The target was the endoribonuclease YoeB, the toxin of a bacterial toxin-antitoxin pair. The binder, an antibody Fv, sat against its beta strands, an adjoining helix and nearby loops.

Target sequence: MSAWTLIYSRQAQKDAKKLASSGLKTKAQRLLDVISEDPFTTPPRYEKLVGDLAGCYSRRINIQHRLVYEVLPDQHVVHILRMWTHYE

Starting Fv: VH: QVQLVQSGAEVKKPGASVKVSCKGSGYTFARYYMHWVRQAPGQRLEWIGEILIRLRDAYYNQKFKGRVTLTVDISASTAYMELSSLRSEDTAVYYCARGNYHSGGIGALDVWGQGTLVTVSS VL: DVVMTQSPLSLPVTPGEPASISCRSSQSLLYNNVINFLNWYLQKPGQSPQLLIYGASNRASGVPDRFSGSGSGTDFTLKISRVEAEDVGVYYCMQNLSGQDTFGQGTKVEIK

Backbone model:
Amino acid sequence: MSAWTLIYSRQAQKDAKKLASSGLKTKAQRLLDVISEDPFTTPPRYEKLVGDLAGCYSRRINIQHRLVYEVLPDQHVVHILRMWTHYE
Amino acid sequence: QVQLVQSGAEVKKPGASVKVSCKGSGYTFARYYMHWVRQAPGQRLEWIGEILIRLRDAYYNQKFKGRVTLTVDISASTAYMELSSLRSEDTAVYYCARGNYHSGGIGALDVWGQGTLVTVSS
Amino acid sequence: DVVMTQSPLSLPVTPGEPASISCRSSQSLLYNNVINFLNWYLQKPGQSPQLLIYGASNRASGVPDRFSGSGSGTDFTLKISRVEAEDVGVYYCMQNLSGQDTFGQGTKVEIK
Repeated sequence: MSAWTLIYSRQAQKDAKKLASSGLKTKAQRLLDVISEDPFTTPPRYEKLVGDLAGCYSRRINIQHRLVYEVLPDQHVVHILRMWTHYE
Repeated sequence: QVQLVQSGAEVKKPGASVKVSCKGSGYTFARYYMHWVRQAPGQRLEWIGEILIRLRDAYYNQKFKGRVTLTVDISASTAYMELSSLRSEDTAVYYCARGNYHSGGIGALDVWGQGTLVTVSS
Repeated sequence: DVVMTQSPLSLPVTPGEPASISCRSSQSLLYNNVINFLNWYLQKPGQSPQLLIYGASNRASGVPDRFSGSGSGTDFTLKISRVEAEDVGVYYCMQNLSGQDTFGQGTKVEIK
């Protein structure tokens, strides 16, 4: 089994810097490692999003912040859209 | 068929603003990026920026930051590029192009609009 | 910024002959030892650009198999095995890995 390639949106790259400076880097990295191994593994829980975000998934970093991603199986890629969102 | 149709040519004076529209059809508009690229007469293609449509999250070429704004109206399947404080050097054809991370792409610009000529002259 | 440099900038060709265009980047475009974020576009006279190759070597839908891309890291090549009259135009390489996206200068292919 090969790991999934994580590709980060521009906003997710900015979010990563905020997470690093806020002390949440370790929690975010654990989720990223889980997703890289298998984007659908549970636990930890993920939610399937709807509406404008249909086709995306969400996992909690903490009570305030979520990691939002979509899975692109043809290319064995996970596209990380955000990881610093209060309202998502 | 997947199609991007842009608004018509514009003639502007220096200092004015222009807003170019790009309507997508034949696909789920919000699931893709929209990019904007321009080409001045006789020059190479120049990337202006992109917007991740579902998050309305724009990222700009530093050269244009402060003068360009990318927005979307998802319900109308339309993306917009507004360029302010126009100069004669901004005379170019402006293209929208769909960024595809899905099947058959890794962020490549797989569908392009027909282009919008913006002419800036006194 | 990642600088993309194409060679040659002008390429007169005879129909039926092969053609080759080089593209070099100032930084590696190989991501995670798996994906090269290098794409090729053709802009035919009077037309919008069209995608030919994505990820260095993958032909876009509808692109004839006479077009092929190769290379990795910083050095990439687009080849046309047998040039046809409809292949004239300006070819651009483009990187979408690092920073803002950037295009090469373009290679104008024309019939001599």

All structures here were modeled, and the binding outcomes were predicted from them, not measured. HC and LC mark the binder's heavy and light chains, each numbered sequentially; residues without a chain label belong to the target.

The site combined hydrophobic residues (Ile7, Leu53, Leu72, Leu81) with charged ones. Initially, HC Glu50 and LC Asp101 formed salt bridges with Arg10, while HC Arg54 paired with Glu70. HC Tyr33 lay against His79, and LC Tyr31 covered Thr5 through Ile7.

## Mutant 1

HC Y33A, HC H102Y and LC D101F ranked far worse than the start. The original residues had hydrogen-bonded to His79 and Gln75 and paired with Arg10, respectively. The mutant could not be placed reliably, so blaming lost anchors is only an inference.

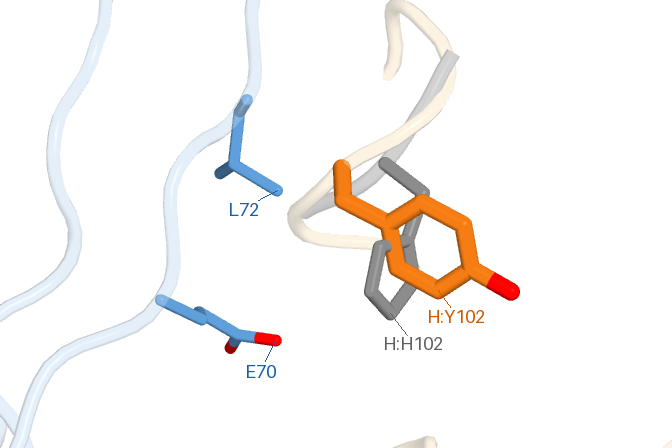
HC H102Y overlaid on the earlier pose near Glu70 and Leu72, with the old side chain gray, the new one orange and target residues blue. Only one of the repeated predictions is pictured each time, with dashes for its possible hydrogen bonds; the text follows the consensus of the predictions, so the two can differ.

## Mutant 2

Combining HC E50D, HC S103Y and LC G99E was predicted to destabilize the starting complex. The shorter HC Asp50 kept the Arg10 salt bridge, LC Glu99 added one to Lys17, and HC Tyr103 found no lasting partner. These contacts do not explain the decline.

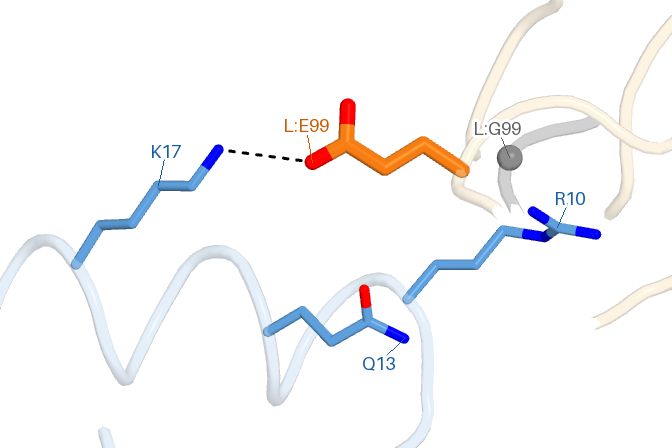
LC G99E with Arg10, Gln13 and Lys17.

## Mutant 3

With HC A58T, HC Y101H and HC L109F, the design ranked better and became the running best. HC His101 gave up the tyrosine's contact with Ile7 but stayed against His79 and hydrogen-bonded to Glu70, a natural partner for an imidazole donor. HC Thr58 grazed Lys14, and HC Phe109 made no steady contact. Elsewhere, LC Asn32 met Thr5, while HC His102 lost its backbone bond to Gln75. No single mutation can be credited.

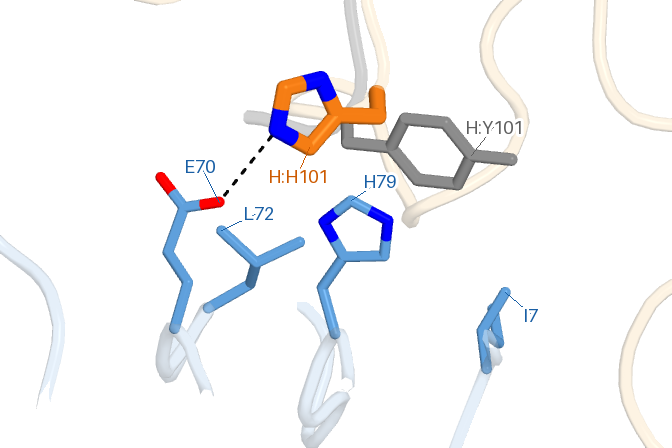
HC Y101H among Ile7, Glu70, Leu72 and His79.

## Mutant 4

HC L55F, HC H101Y and LC V34G were expected to give a much weaker binder than mutant 3. HC Phe55 kept the leucine's partners, while HC Tyr101 traded the Glu70 hydrogen bond for Ile7 packing. LC Gly34 lost a faint touch on Thr5, where LC Asn33 took over from LC Asn32. Glycine may have loosened that loop, but the contacts hardly account for so large a drop.

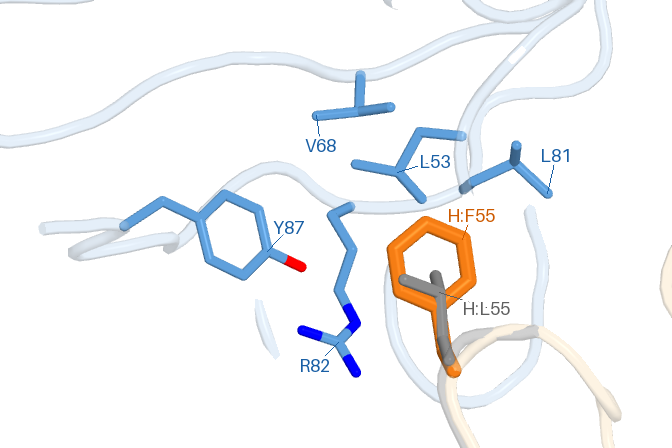
HC L55F beside Leu53, Val68, Leu81, Arg82 and Tyr87.

## Mutant 5

The set HC H102N, HC G104Q and LC F37L ranked far below the running best. HC Asn102 reached Gln75, but HC Gln104 lost the glycine's light contacts, and HC His101 left His79. LC Leu37 no longer met Ile7, suggesting that leucine lacked the reach of the aromatic ring.

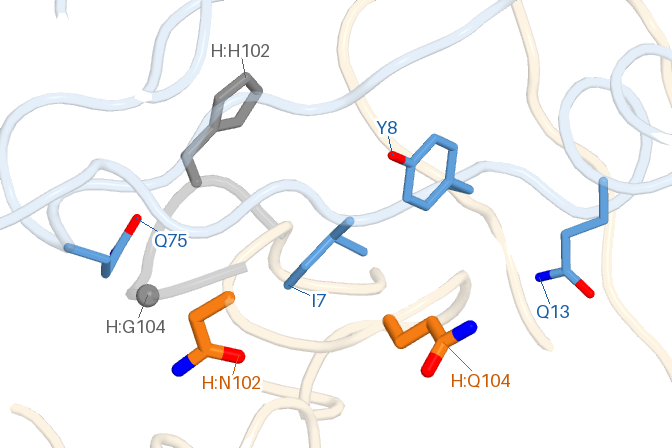
HC H102N and HC G104Q with Ile7, Tyr8, Gln13 and Gln75, the old binder overlaid on the new pose.

## Mutant 6

Together, HC D57L, HC H101K and LC G99Y were predicted to destabilize the complex. HC Leu57 stayed against Gln11 but, being uncharged, lost the salt bridge to Arg82. HC Lys101 paired with Glu70 while giving up His79 packing, and LC Tyr99 kept the backbone bond to Arg10. The new charge pair apparently did not repay the losses.

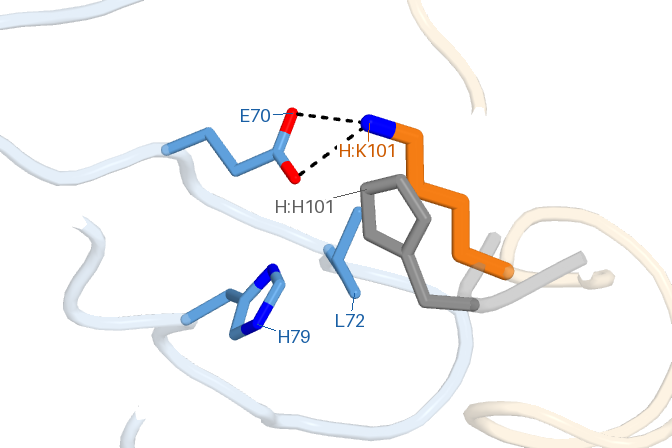
HC H101K near Glu70, Leu72 and His79.

## Mutant 7

HC E50Q, HC L52Q and LC F37L ranked much worse. Neutral HC Gln50 lost the Arg10 salt bridge, polar HC Gln52 only skimmed Leu81, where leucine had packed, and LC Leu37 again missed Ile7. Both charge pairing and hydrophobic contact suffered, and either could have mattered.

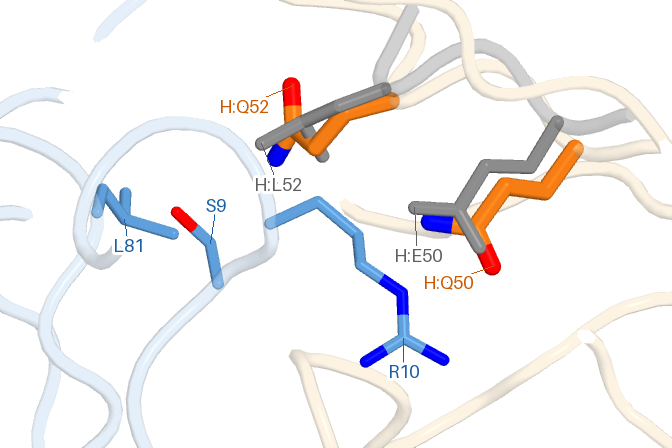
HC E50Q and HC L52Q with Ser9, Arg10 and Leu81.

## Mutant 8

Introducing HC Y33I, HC H101G and LC F37Y was expected to make a far weaker binder. Both HC mutations removed rings that had rested on His79, and the LC mutation added a hydroxyl to a ring that had met Ile7. Stripping the cover from His79 is a plausible cause, though no dependable pose emerged.

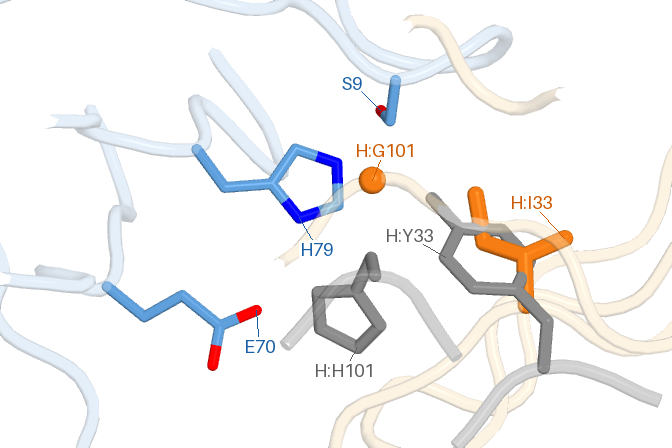
HC H101G and HC Y33I with Ser9, Glu70 and His79.

## Mutant 9

HC H101K, LC Y31F and LC N32Y were predicted to destabilize the complex severely, leaving mutant 3 as the running best. LC Tyr31 had hydrogen-bonded to the Leu6 backbone, presumably through the hydroxyl that phenylalanine lacks. LC Asn32 had touched Thr5, and HC His101 had engaged Glu70 and His79. The new pose was too uncertain to interpret.

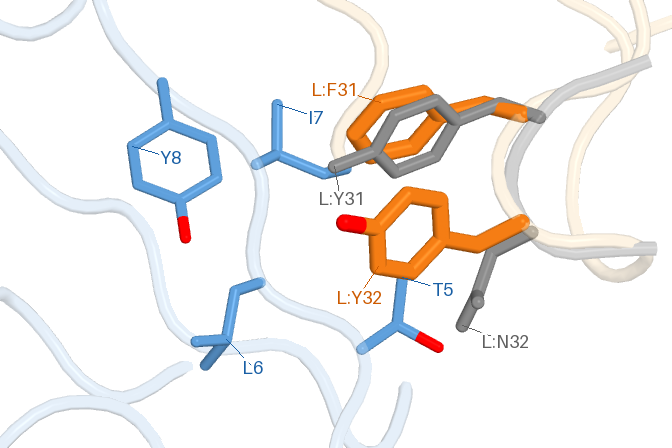
LC Y31F and LC N32Y overlaid on the earlier pose beside Thr5, Leu6, Ile7 and Tyr8.

## Mutant 10

The pair HC H101Y and HC H102Y ranked better and was carried forward. HC His102 had only brushed Glu70 and Leu72; tyrosine packed against both, hydrogen-bonded to Glu70 and restored the backbone bond to Gln75. HC Tyr101 kept His79 but lost its own Glu70 bond. The neighbors seemed to divide the work, with HC Tyr102 offering a ring to the leucine and a donor to the acid.

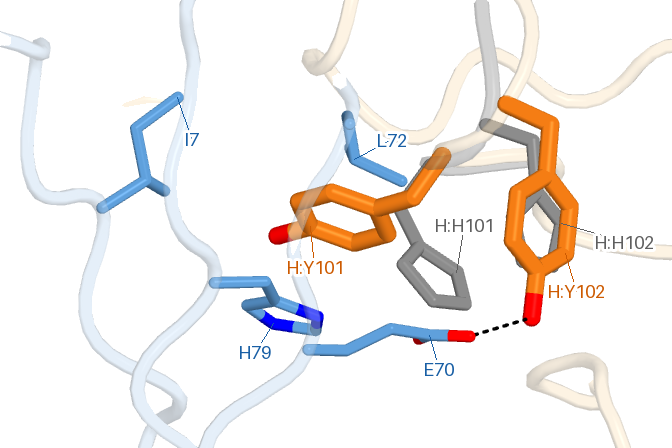
HC H102Y and HC H101Y among Ile7, Glu70, Leu72 and His79.

## Mutant 11

Against mutant 10, HC Y59E, HC Y102D and LC Y31I ranked far worse. HC Glu59 stayed on Arg10 and gained a salt bridge to Lys14. However, HC Asp102 lost Leu72 and Glu70, which an acid would tend to repel. LC Ile31 lost the Leu6 hydrogen bond and most of the tyrosine's packing along that strand.

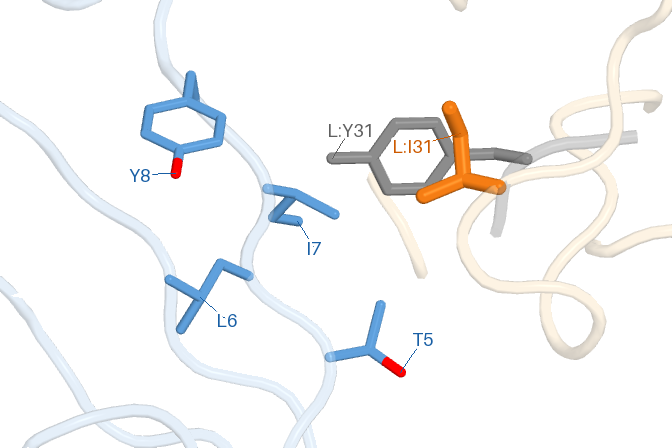
LC Y31I alongside Thr5, Leu6, Ile7 and Tyr8.

## Mutant 12

The design carrying HC Y102N, HC G104P and LC G99D was expected to be a weaker binder. HC Asn102 lost Glu70 and retained only glancing contact with Leu72 and Gln75. HC Pro104 and LC Asp99 made the same contacts as the glycines they replaced, so the missing tyrosine was the likeliest cause, though it was not isolated.

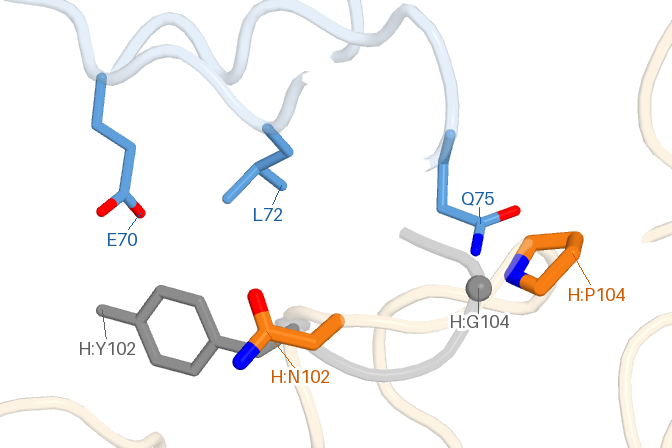
HC Y102N and HC G104P near Glu70, Leu72 and Gln75.

## Mutant 13

HC L55F with HC S103D ranked worse than the running best. Phenylalanine, like leucine, lay against Leu53, Leu81 and Arg82, and HC position 103 had no steady contact before or after. The contacts leave this result unexplained.

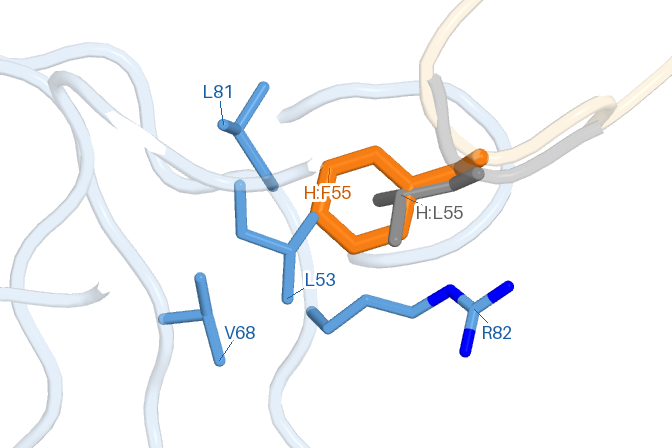
HC L55F with Leu53, Val68, Leu81 and Arg82.

## Mutant 14

For HC Y33Q, HC R54K and HC Y102V, the prediction was a greatly destabilized complex. HC Lys54 preserved the Glu70 salt bridge and Leu53 packing. HC Gln33, however, lost its hydrogen bond and close fit with His79, while HC Val102 lost Glu70 and scarcely reached Leu72. Removing the two rings probably outweighed new contacts elsewhere with Leu81 and Asp52.

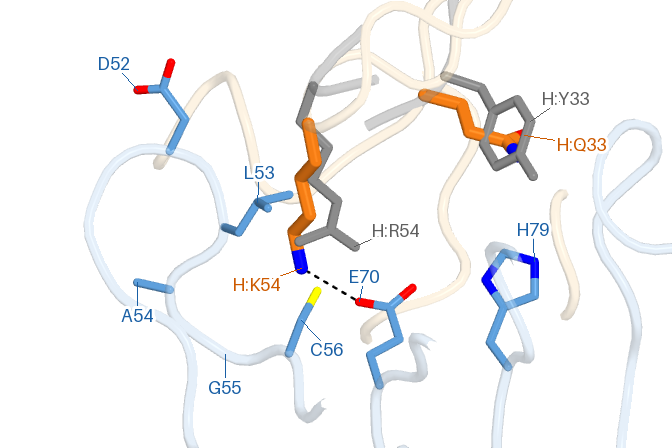
HC R54K and HC Y33Q with Asp52 through Cys56, Glu70 and His79.

## Mutant 15

HC L55F, HC G105L and LC G99D were predicted to stabilize the complex, and this mutant replaced mutant 10 as the running best. None of the mutated residues gained contacts: HC Phe55 kept the same partners, HC Leu105 lost the glycine's faint ones, and LC Asp99 lost the backbone bond to Arg10.

The gains lay elsewhere in CDR-H3. HC Tyr101 met Leu72, and the backbones of HC Ser103 and HC Gly104 bonded to Asp74 and Gln75, although HC Tyr33 and HC Tyr102 lost hydrogen bonds to His79 and Gln75. Replacing a flexible glycine may have reshaped the loop, but that mutation was never tested alone.

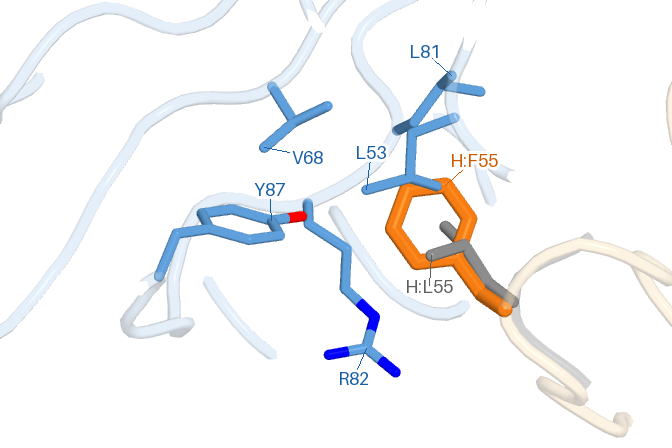
HC L55F among Leu53, Val68, Leu81, Arg82 and Tyr87.

## Mutant 16

HC R31Y, HC Y59I and LC I35L ranked about level with mutant 15 and were not kept. HC Tyr31 lost the arginine's hydrogen bond to the Ala54 backbone, and HC Ile59 held Arg10 but not Lys14. LC Leu35 added light touches on Ile7 and Gln75. These positions may be tolerant, or the effects may have canceled.

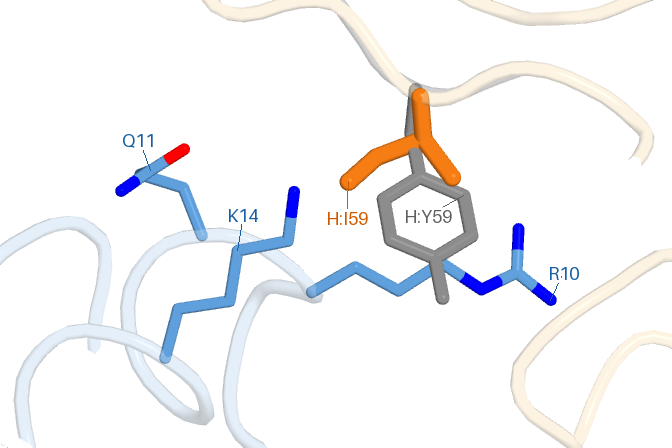
HC Y59I beside Arg10, Gln11 and Lys14.

## The resulting design

Mutant 15 was the overall best and ranked far better than the start, with a confidently modeled interface. It carried HC L55F, A58T, H102Y, G105L and L109F, plus LC G99D; HC position 101 had returned to tyrosine.

Final Fv: VH: QVQLVQSGAEVKKPGASVKVSCKGSGYTFARYYMHWVRQAPGQRLEWIGEILIRFRDTYYNQKFKGRVTLTVDISASTAYMELSSLRSEDTAVYYCARGNYYSGLIGAFDVWGQGTLVTVSS VL: DVVMTQSPLSLPVTPGEPASISCRSSQSLLYNNVINFLNWYLQKPGQSPQLLIYGASNRASGVPDRFSGSGSGTDFTLKISRVEAEDVGVYYCMQNLSDQDTFGQGTKVEIK

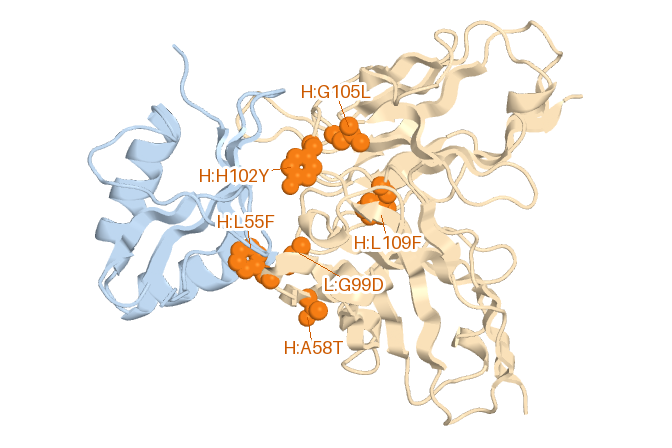
The final complex, with the target pale blue, the binder pale orange and side chains that differ from the start as orange spheres.

## What this target wants

The predictions favored aromatic cover over the strands: LC Tyr31 along Thr5 to Ile7, LC Phe37 on Ile7, and HC Tyr33 with a ring at HC position 101 on His79. At HC position 102 they favored tyrosine, which served both Glu70 and Leu72, with nearby CDR-H3 backbone bonds to Asp74 and Gln75.

Around this core, they favored acids at HC Glu50 and LC Asp101 for Arg10, HC Asp57 for Arg82, and a positive charge at HC position 54 for Glu70. HC position 55 was hydrophobic throughout, with no clear preference between leucine and phenylalanine.

Mutations always came in groups, so individual effects remain inferred. Still, the predictions argued against replacing the core rings with smaller or nonaromatic side chains, neutralizing the partners of Arg10, or relying on an extra peripheral salt bridge to make up for lost packing.